# Side-chain changes in a minibinder for an Acidianus PadR-like regulator

The target is a PadR-like family transcriptional regulator from Acidianus.

Target sequence: MQNNIKFELRTYHVHFHRGRGLRHIILYLLYTNGPLTGAEIMEKVEESSMGMWRPSPGSVYPMIRELEAEGLIEVVKTEGTKKYYGLTNKGKELLGGIPKERRIDNAITELESLVDYILDNWDSLNSEEKDRIRKIVEKLKSVS

Starting binder: MSEEERRAVNQFFVILVMLDEAEEEGEEELVEVLREILRELREKYPDAIRRFVEEHPEWVPEVAENFPDVLSQ

Co-folded model of the target and the binder:
Amino acid sequence: MQNNIKFELRTYHVHFHRGRGLRHIILYLLYTNGPLTGAEIMEKVEESSMGMWRPSPGSVYPMIRELEAEGLIEVVKTEGTKKYYGLTNKGKELLGGIPKERRIDNAITELESLVDYILDNWDSLNSEEKDRIRKIVEKLKSVS
Amino acid sequence: MSEEERRAVNQFFVILVMLDEAEEEGEEELVEVLREILRELREKYPDAIRRFVEEHPEWVPEVAENFPDVLSQ
């Protein structure tokens, strides 16, 4: 099975007319590998596509400039003429959502607001709704 | 994560994006090849792929909505 797949891959050389996925791939590669140069990005795409796709400098570098202009990536290091691009916080948020620490803080804030709303309307709740709330309280107490 | 597992996760993501692109361009034969590659990666590196999908659900949903079988356990 695996040897058969490798043989098939050698016969495929793809060219995507729009290459819209390249944007997501660049952001992903910077997230998982840390800072990379444009040349390293091209090499990683070719390697990760098992040789089927080698994006050109004419597609990669304009995309890098676009992502930089959008504030999603930035130059984090230079070595001679080589620029290493890394994700900004905005770029990380686009890929991975809100950082875990921020998500927990937001979740706590939302919970506090919902508790206040429920308490303000306590007399409007039926017995089933009150029982569900009591079960939630017991769940939270189990970790205190 | 080992370097081998990181390489496999990179391959999984890139091939998944290529699958979406190939589907949009109507490259039916390429689509089937890419789906088989994704299945093979998931079979060989099930824990690394599962962790990737679980840790990054936002990255996968748009691409995977058309290909749920490649993400199922």

All structures and binding effects described here were computed, not measured.

## L to F at position 30, E to D at position 36

Binder L30 rested against target Y12 and V14, and binder E36 against target I5. Predicted binding was reduced. F30 kept its partners and added target M52, but the shorter D36 lost I5, a loss that may have outweighed the ring's extra reach.

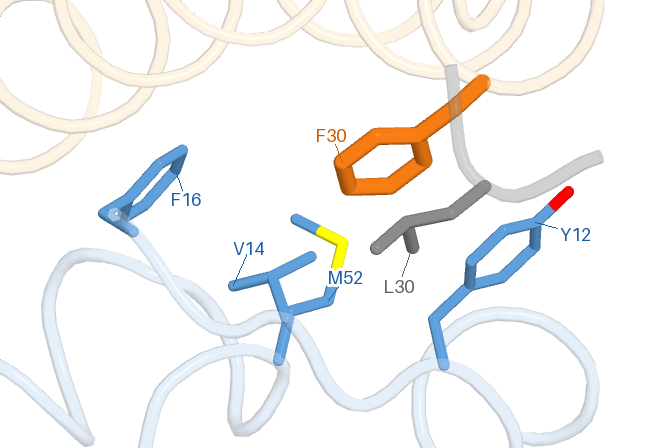
L to F at position 30 beside target Y12, V14 and M52, with the old side chain gray, the new one orange and target residues blue. The close-ups each come from a single predicted structure, whose polar contacts are dashed; the text counts only contacts that most of the models share.

## L to I at position 34, E to F at position 36

Binder L34 touched target M52, while E36 met target I5. This variant came out behind in the prediction. F36 still reached I5, but I34 lost M52, perhaps because isoleucine branches closer to the backbone.

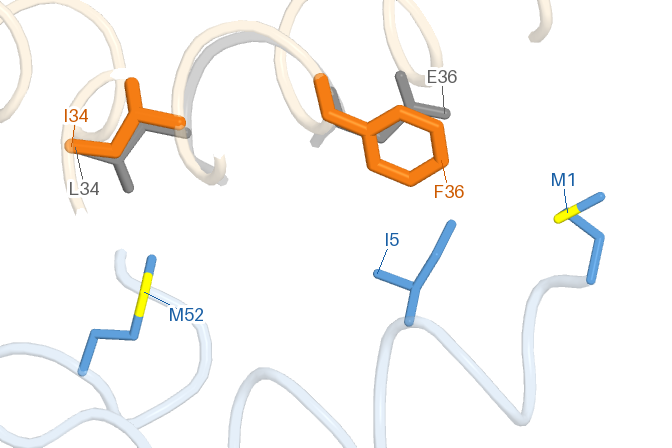
L to I at position 34 and E to F at position 36, with target I5 and M52.

## Q to Y at position 11, A to Q at position 22

Binder Q11 lay against target S48 and M50, and A22 only grazed target F16. The calculation disfavored the pair. Y11 kept the same partners, while Q22 reached target V14 and hydrogen-bonded to the target's H15 backbone. Binder E21, E25 and L41 all lost contacts, suggesting that the added bulk unsettled the fit.

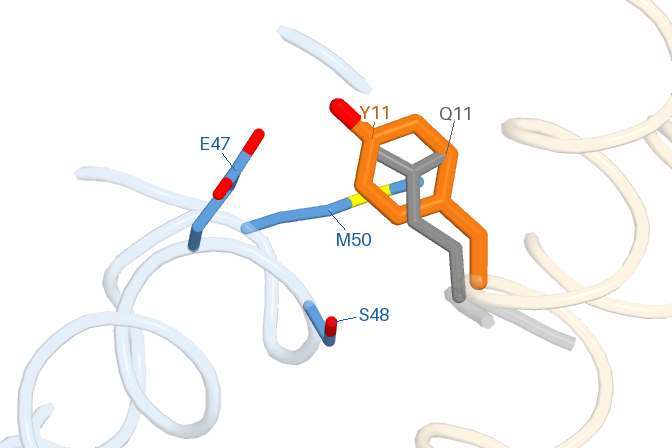
Q to Y at position 11, with target E47, S48 and M50.

## F to T at position 52

Binder F52 leaned on target Y28. With threonine there, predicted binding was essentially unchanged, and the starting design remained the running best. T52 lost Y28, so the phenyl ring may have contributed little, or contacts gained elsewhere may have compensated.

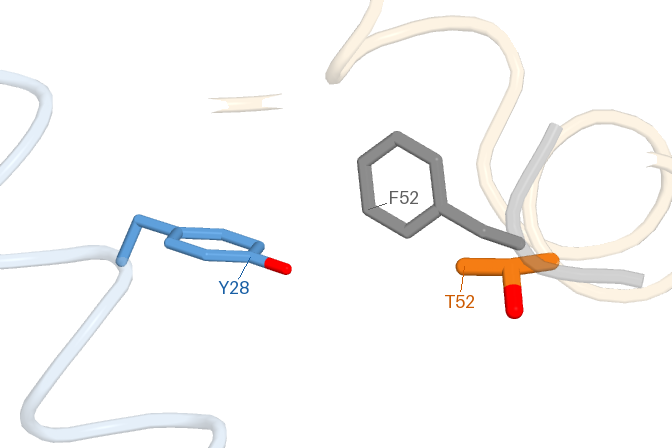
F to T at position 52, with target Y28.

## R to L at position 7, V to L at position 14

Binder R7 had no lasting target contact, whereas binder V14 nestled against target I25, S48 and S49. Predicted binding was weaker. L7 reached target E47, and L14 kept valine's partners. Leucine may have crowded that site or made a poor neighbor for charged E47.

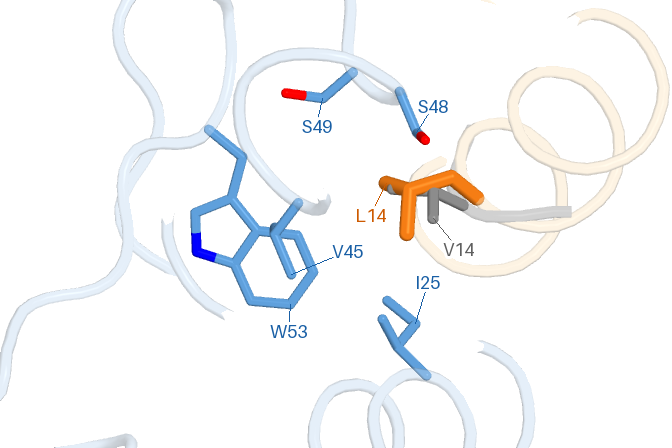
V to L at position 14, with target I25, S48 and S49.

## E to Q at position 32

Binder E32 made no regular contact with the target. Predicted binding stayed about level, and the change was not kept. Q32 also stayed clear of the target, so the charge here probably mattered little.

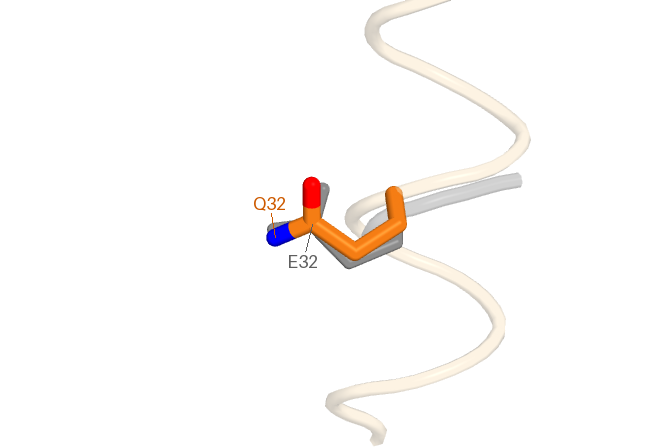
E to Q at position 32, with no target residue close enough to draw.

## V to Y at position 17, E to Y at position 21

Binder V17 touched target G21 and I25. Binder E21 met target F16 and G19 and hydrogen-bonded to the backbone of target R20 and G21. The variant was a poorer predicted binder. Y17 traded target I25 for H24, and Y21 touched target F16 and R20 without either hydrogen bond. Glutamate likely suited this spot because its carboxylate can accept bonds from exposed backbone NH groups.

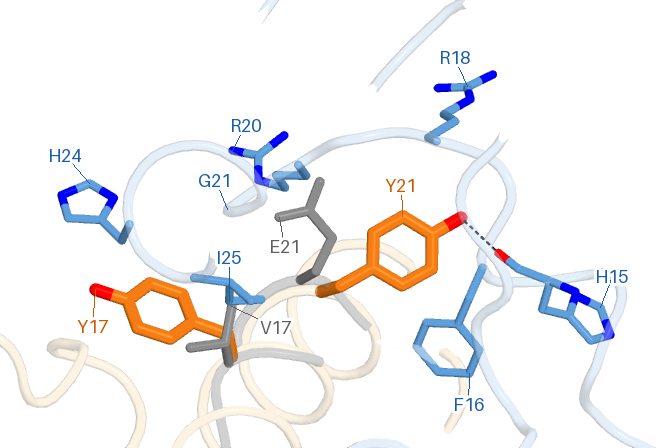
V to Y at position 17 and E to Y at position 21, with target F16, R20, G21, H24 and I25.

## E to Y at position 21

This variant replaced only binder E21, with its bonds to the target's R20 and G21 backbone. Predicted binding was reduced. Y21 lay against target V14 and F16 and bonded to the target's H15 backbone instead, while binder E25 lost target F16 and H17. Tyrosine here was thus costly on its own, probably by disturbing both glutamates' interactions.

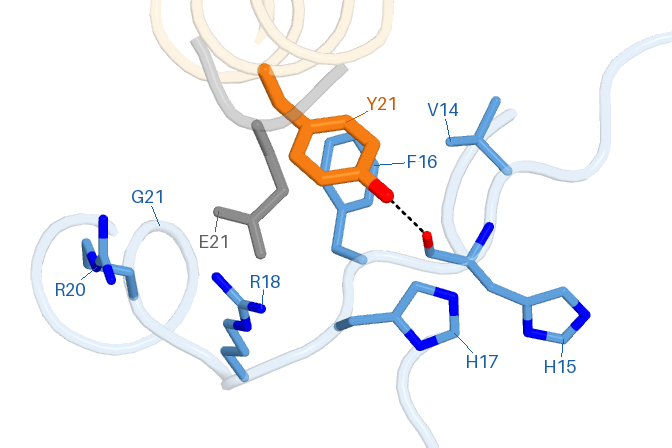
E to Y at position 21, with target V14, H15, F16, R20 and G21.

## F to M at position 52

Binder F52 sat against target Y28. Methionine improved predicted binding, and this variant became the running best. Binder M52 kept the Y28 contact, R6 gained target T32 and N33, and N10 moved from target Y28 to L29. A flexible hydrophobic chain may have let the helices settle while preserving the contact that threonine had lost.

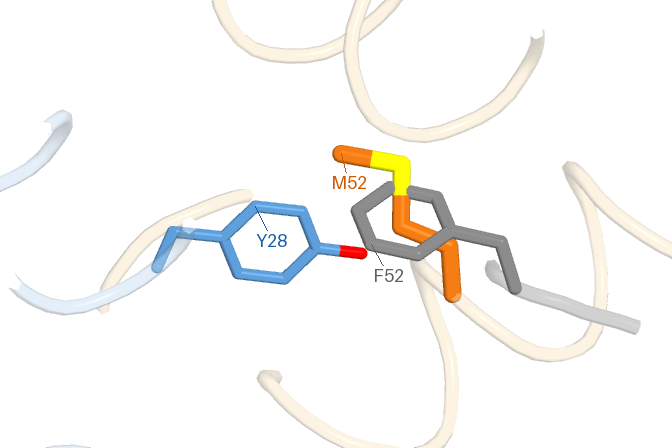
F to M at position 52, with target Y28.

## I to T at position 37

In the new running best, binder I37 touched target L9 and M50. Predicted binding was much weaker with threonine. T37 held M50 but lost L9, and the recent gains at binder R6 and N10 disappeared. A smaller, polar side chain probably served this hydrophobic patch poorly.

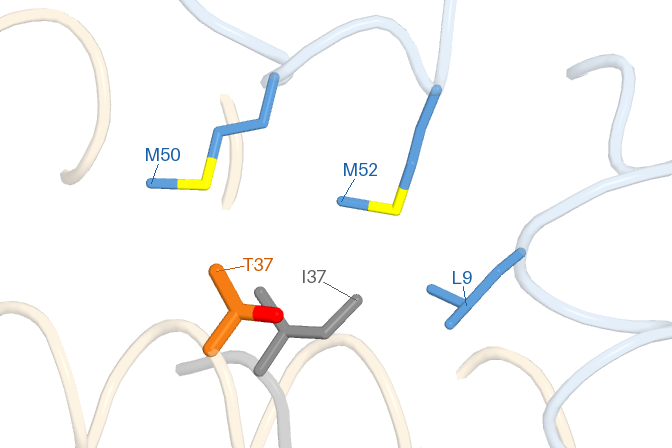
I to T at position 37, with target L9, M50 and M52.

## E to G at position 40, W to V at position 59

Binder E40 only brushed target I5, while W59 spread across target H24, L27, Y28 and L95. The calculation favored this variant, and both changes joined M52 in the running best. G40 made no lasting contact, and V59 settled against target L94 and L95. Compact valine may have suited those leucines better than tryptophan, although neither change was tested alone.

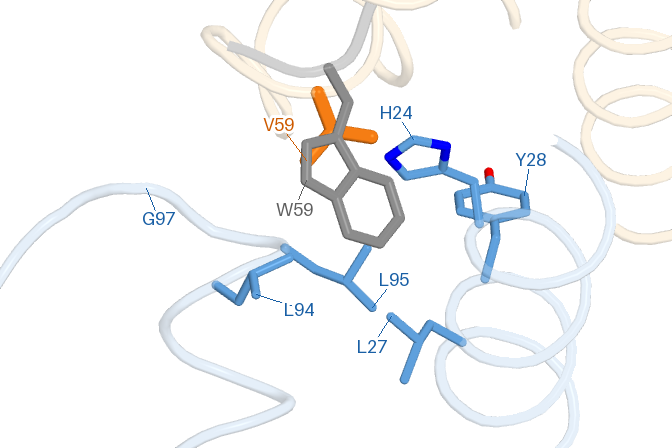
W to V at position 59, with target H24, L27, Y28, L94 and L95.

## L to I at position 30, E to G at position 55

Binder L30 touched target Y12 and V14, and E55 both lay against and hydrogen-bonded to target Y31. The variant came out far behind in the prediction. I30 lost target V14, G55 lost Y31, and binder E21 and E25 shed backbone bonds to the target. Glycine may also have loosened its helix.

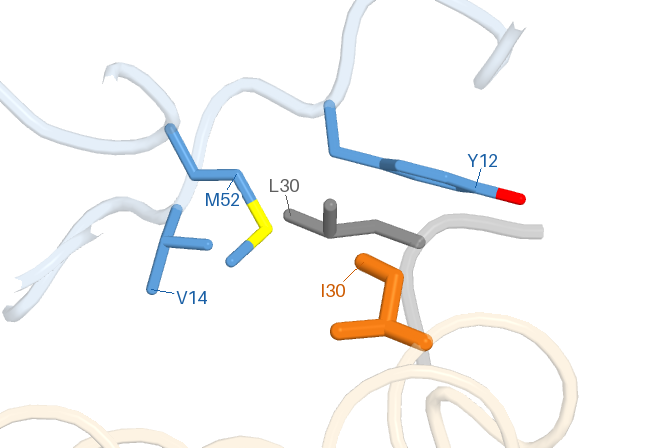
L to I at position 30, with target Y12, V14 and M52.

## F to L at position 13, L to I at position 30

Binder F13 covered target H24, I25 and Y28, while L30 met target Y12 and V14. Predicted binding was sharply reduced. L13 no longer reached H24, and I30 again lost target V14. Isoleucine at 30 was a plausible culprit in both large drops, but each time another change accompanied it.

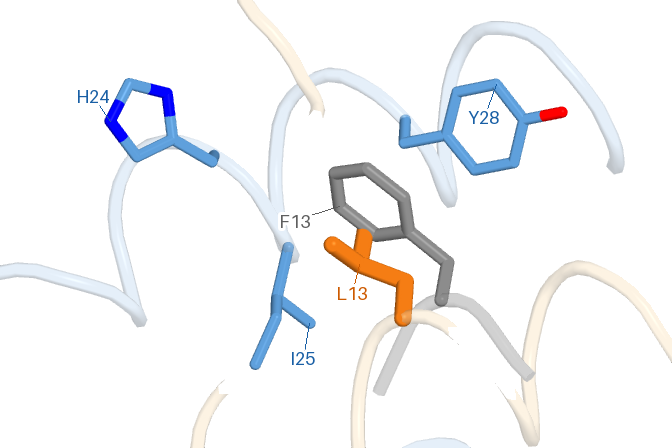
F to L at position 13, with target H24, I25 and Y28.

## V to R at position 9, M to Q at position 52

Binder V9 skimmed target Y28 and T32, and binder M52 rested on Y28. The result was a poorer predicted binder. R9 only grazed Y28, while Q52 touched it and added a hydrogen bond. That gain may have been offset by binder E55 losing target Y31 and V59 losing target L94.

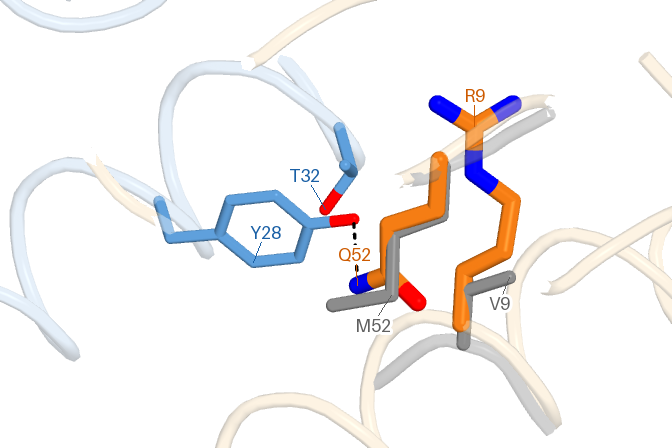
V to R at position 9 and M to Q at position 52, with target Y28 and T32.

## R to K at position 7

Binder R7 had no persistent partner on the target. Lysine was disfavored by the calculation. K7 formed a salt bridge with target E47, yet binder L30 lost target V14 and V59 lost target L94. The local contacts did not explain the decline.

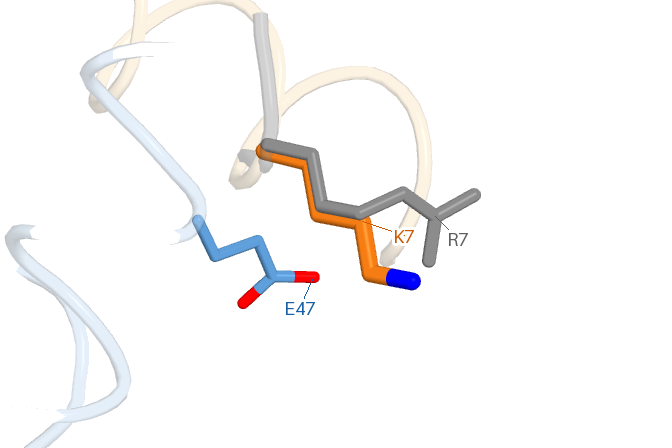
R to K at position 7, with target E47.

## R to E at position 6, E to H at position 58

Binder R6 lay along target T32, while E58 had no regular contact. Predicted binding was weaker. E6 only brushed T32, and H58 only skimmed target G96. Glutamate may have been too short to replace arginine, and binder E29 also lost a hydrogen bond to target Y12.

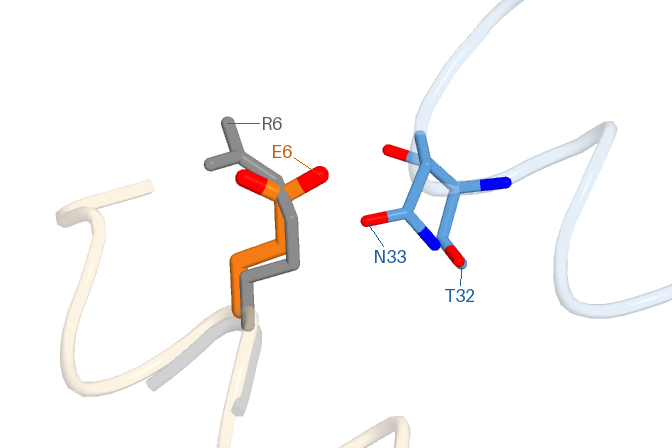
R to E at position 6, with target T32 and N33.

## E to F at position 55, P to A at position 57

Binder E55 touched and hydrogen-bonded to target Y31, and loop residue P57 had no lasting target contact. This variant was a much poorer predicted binder. F55 met target Y31 and G96 but could not form the bond, and A57 made no contact. Binder H56 lost target Y31 and its bond to the L95 backbone, perhaps because the loop relied on proline's rigidity.

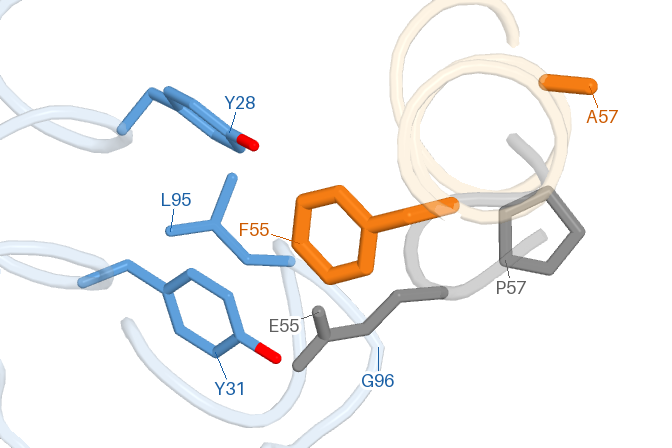
E to F at position 55 and P to A at position 57, with target Y28, Y31, L95 and G96.

## The overall best design

The best design carried G40, M52 and V59. Its predicted binding was much stronger than the starting design's, and its interface was modelled with confidence.

Final binder: MSEEERRAVNQFFVILVMLDEAEEEGEEELVEVLREILRGLREKYPDAIRRMVEEHPEVVPEVAENFPDVLSQ

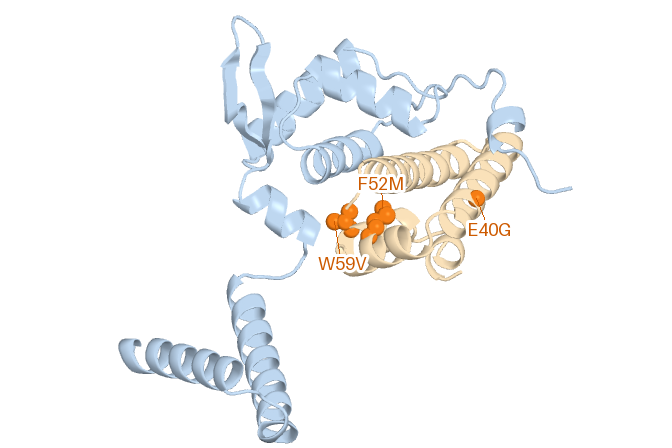
The final complex, with the target pale blue, the binder pale orange and the changed side chains as orange spheres.

## What the predictions favor

The modelled interface centered on the binder's first helix. Its F13, V14 and V17 surrounded target I25, and M18, which was never varied, met target F16, S49, M52 and W53. The predictions favor keeping these hydrophobic shapes, with leucine at binder positions 30 and 34 and isoleucine at 37 facing the target's loops. Farther along, they favor methionine at 52 against target Y28 and, together with glycine at 40, valine at 59 against target L94 and L95.

They also favor keeping the binder's polar anchors: E21 and E25 bonded to target backbone, E55 to target Y31, and H56 to the target's L95 backbone.

The clearest changes to avoid, each disfavored alone, were threonine at 37, tyrosine at 21 and lysine at 7. Isoleucine at 30 and replacements of E55 appeared in large predicted losses, though only in combination. Against this target, a bigger side chain or an extra polar bond did not by itself improve predicted binding.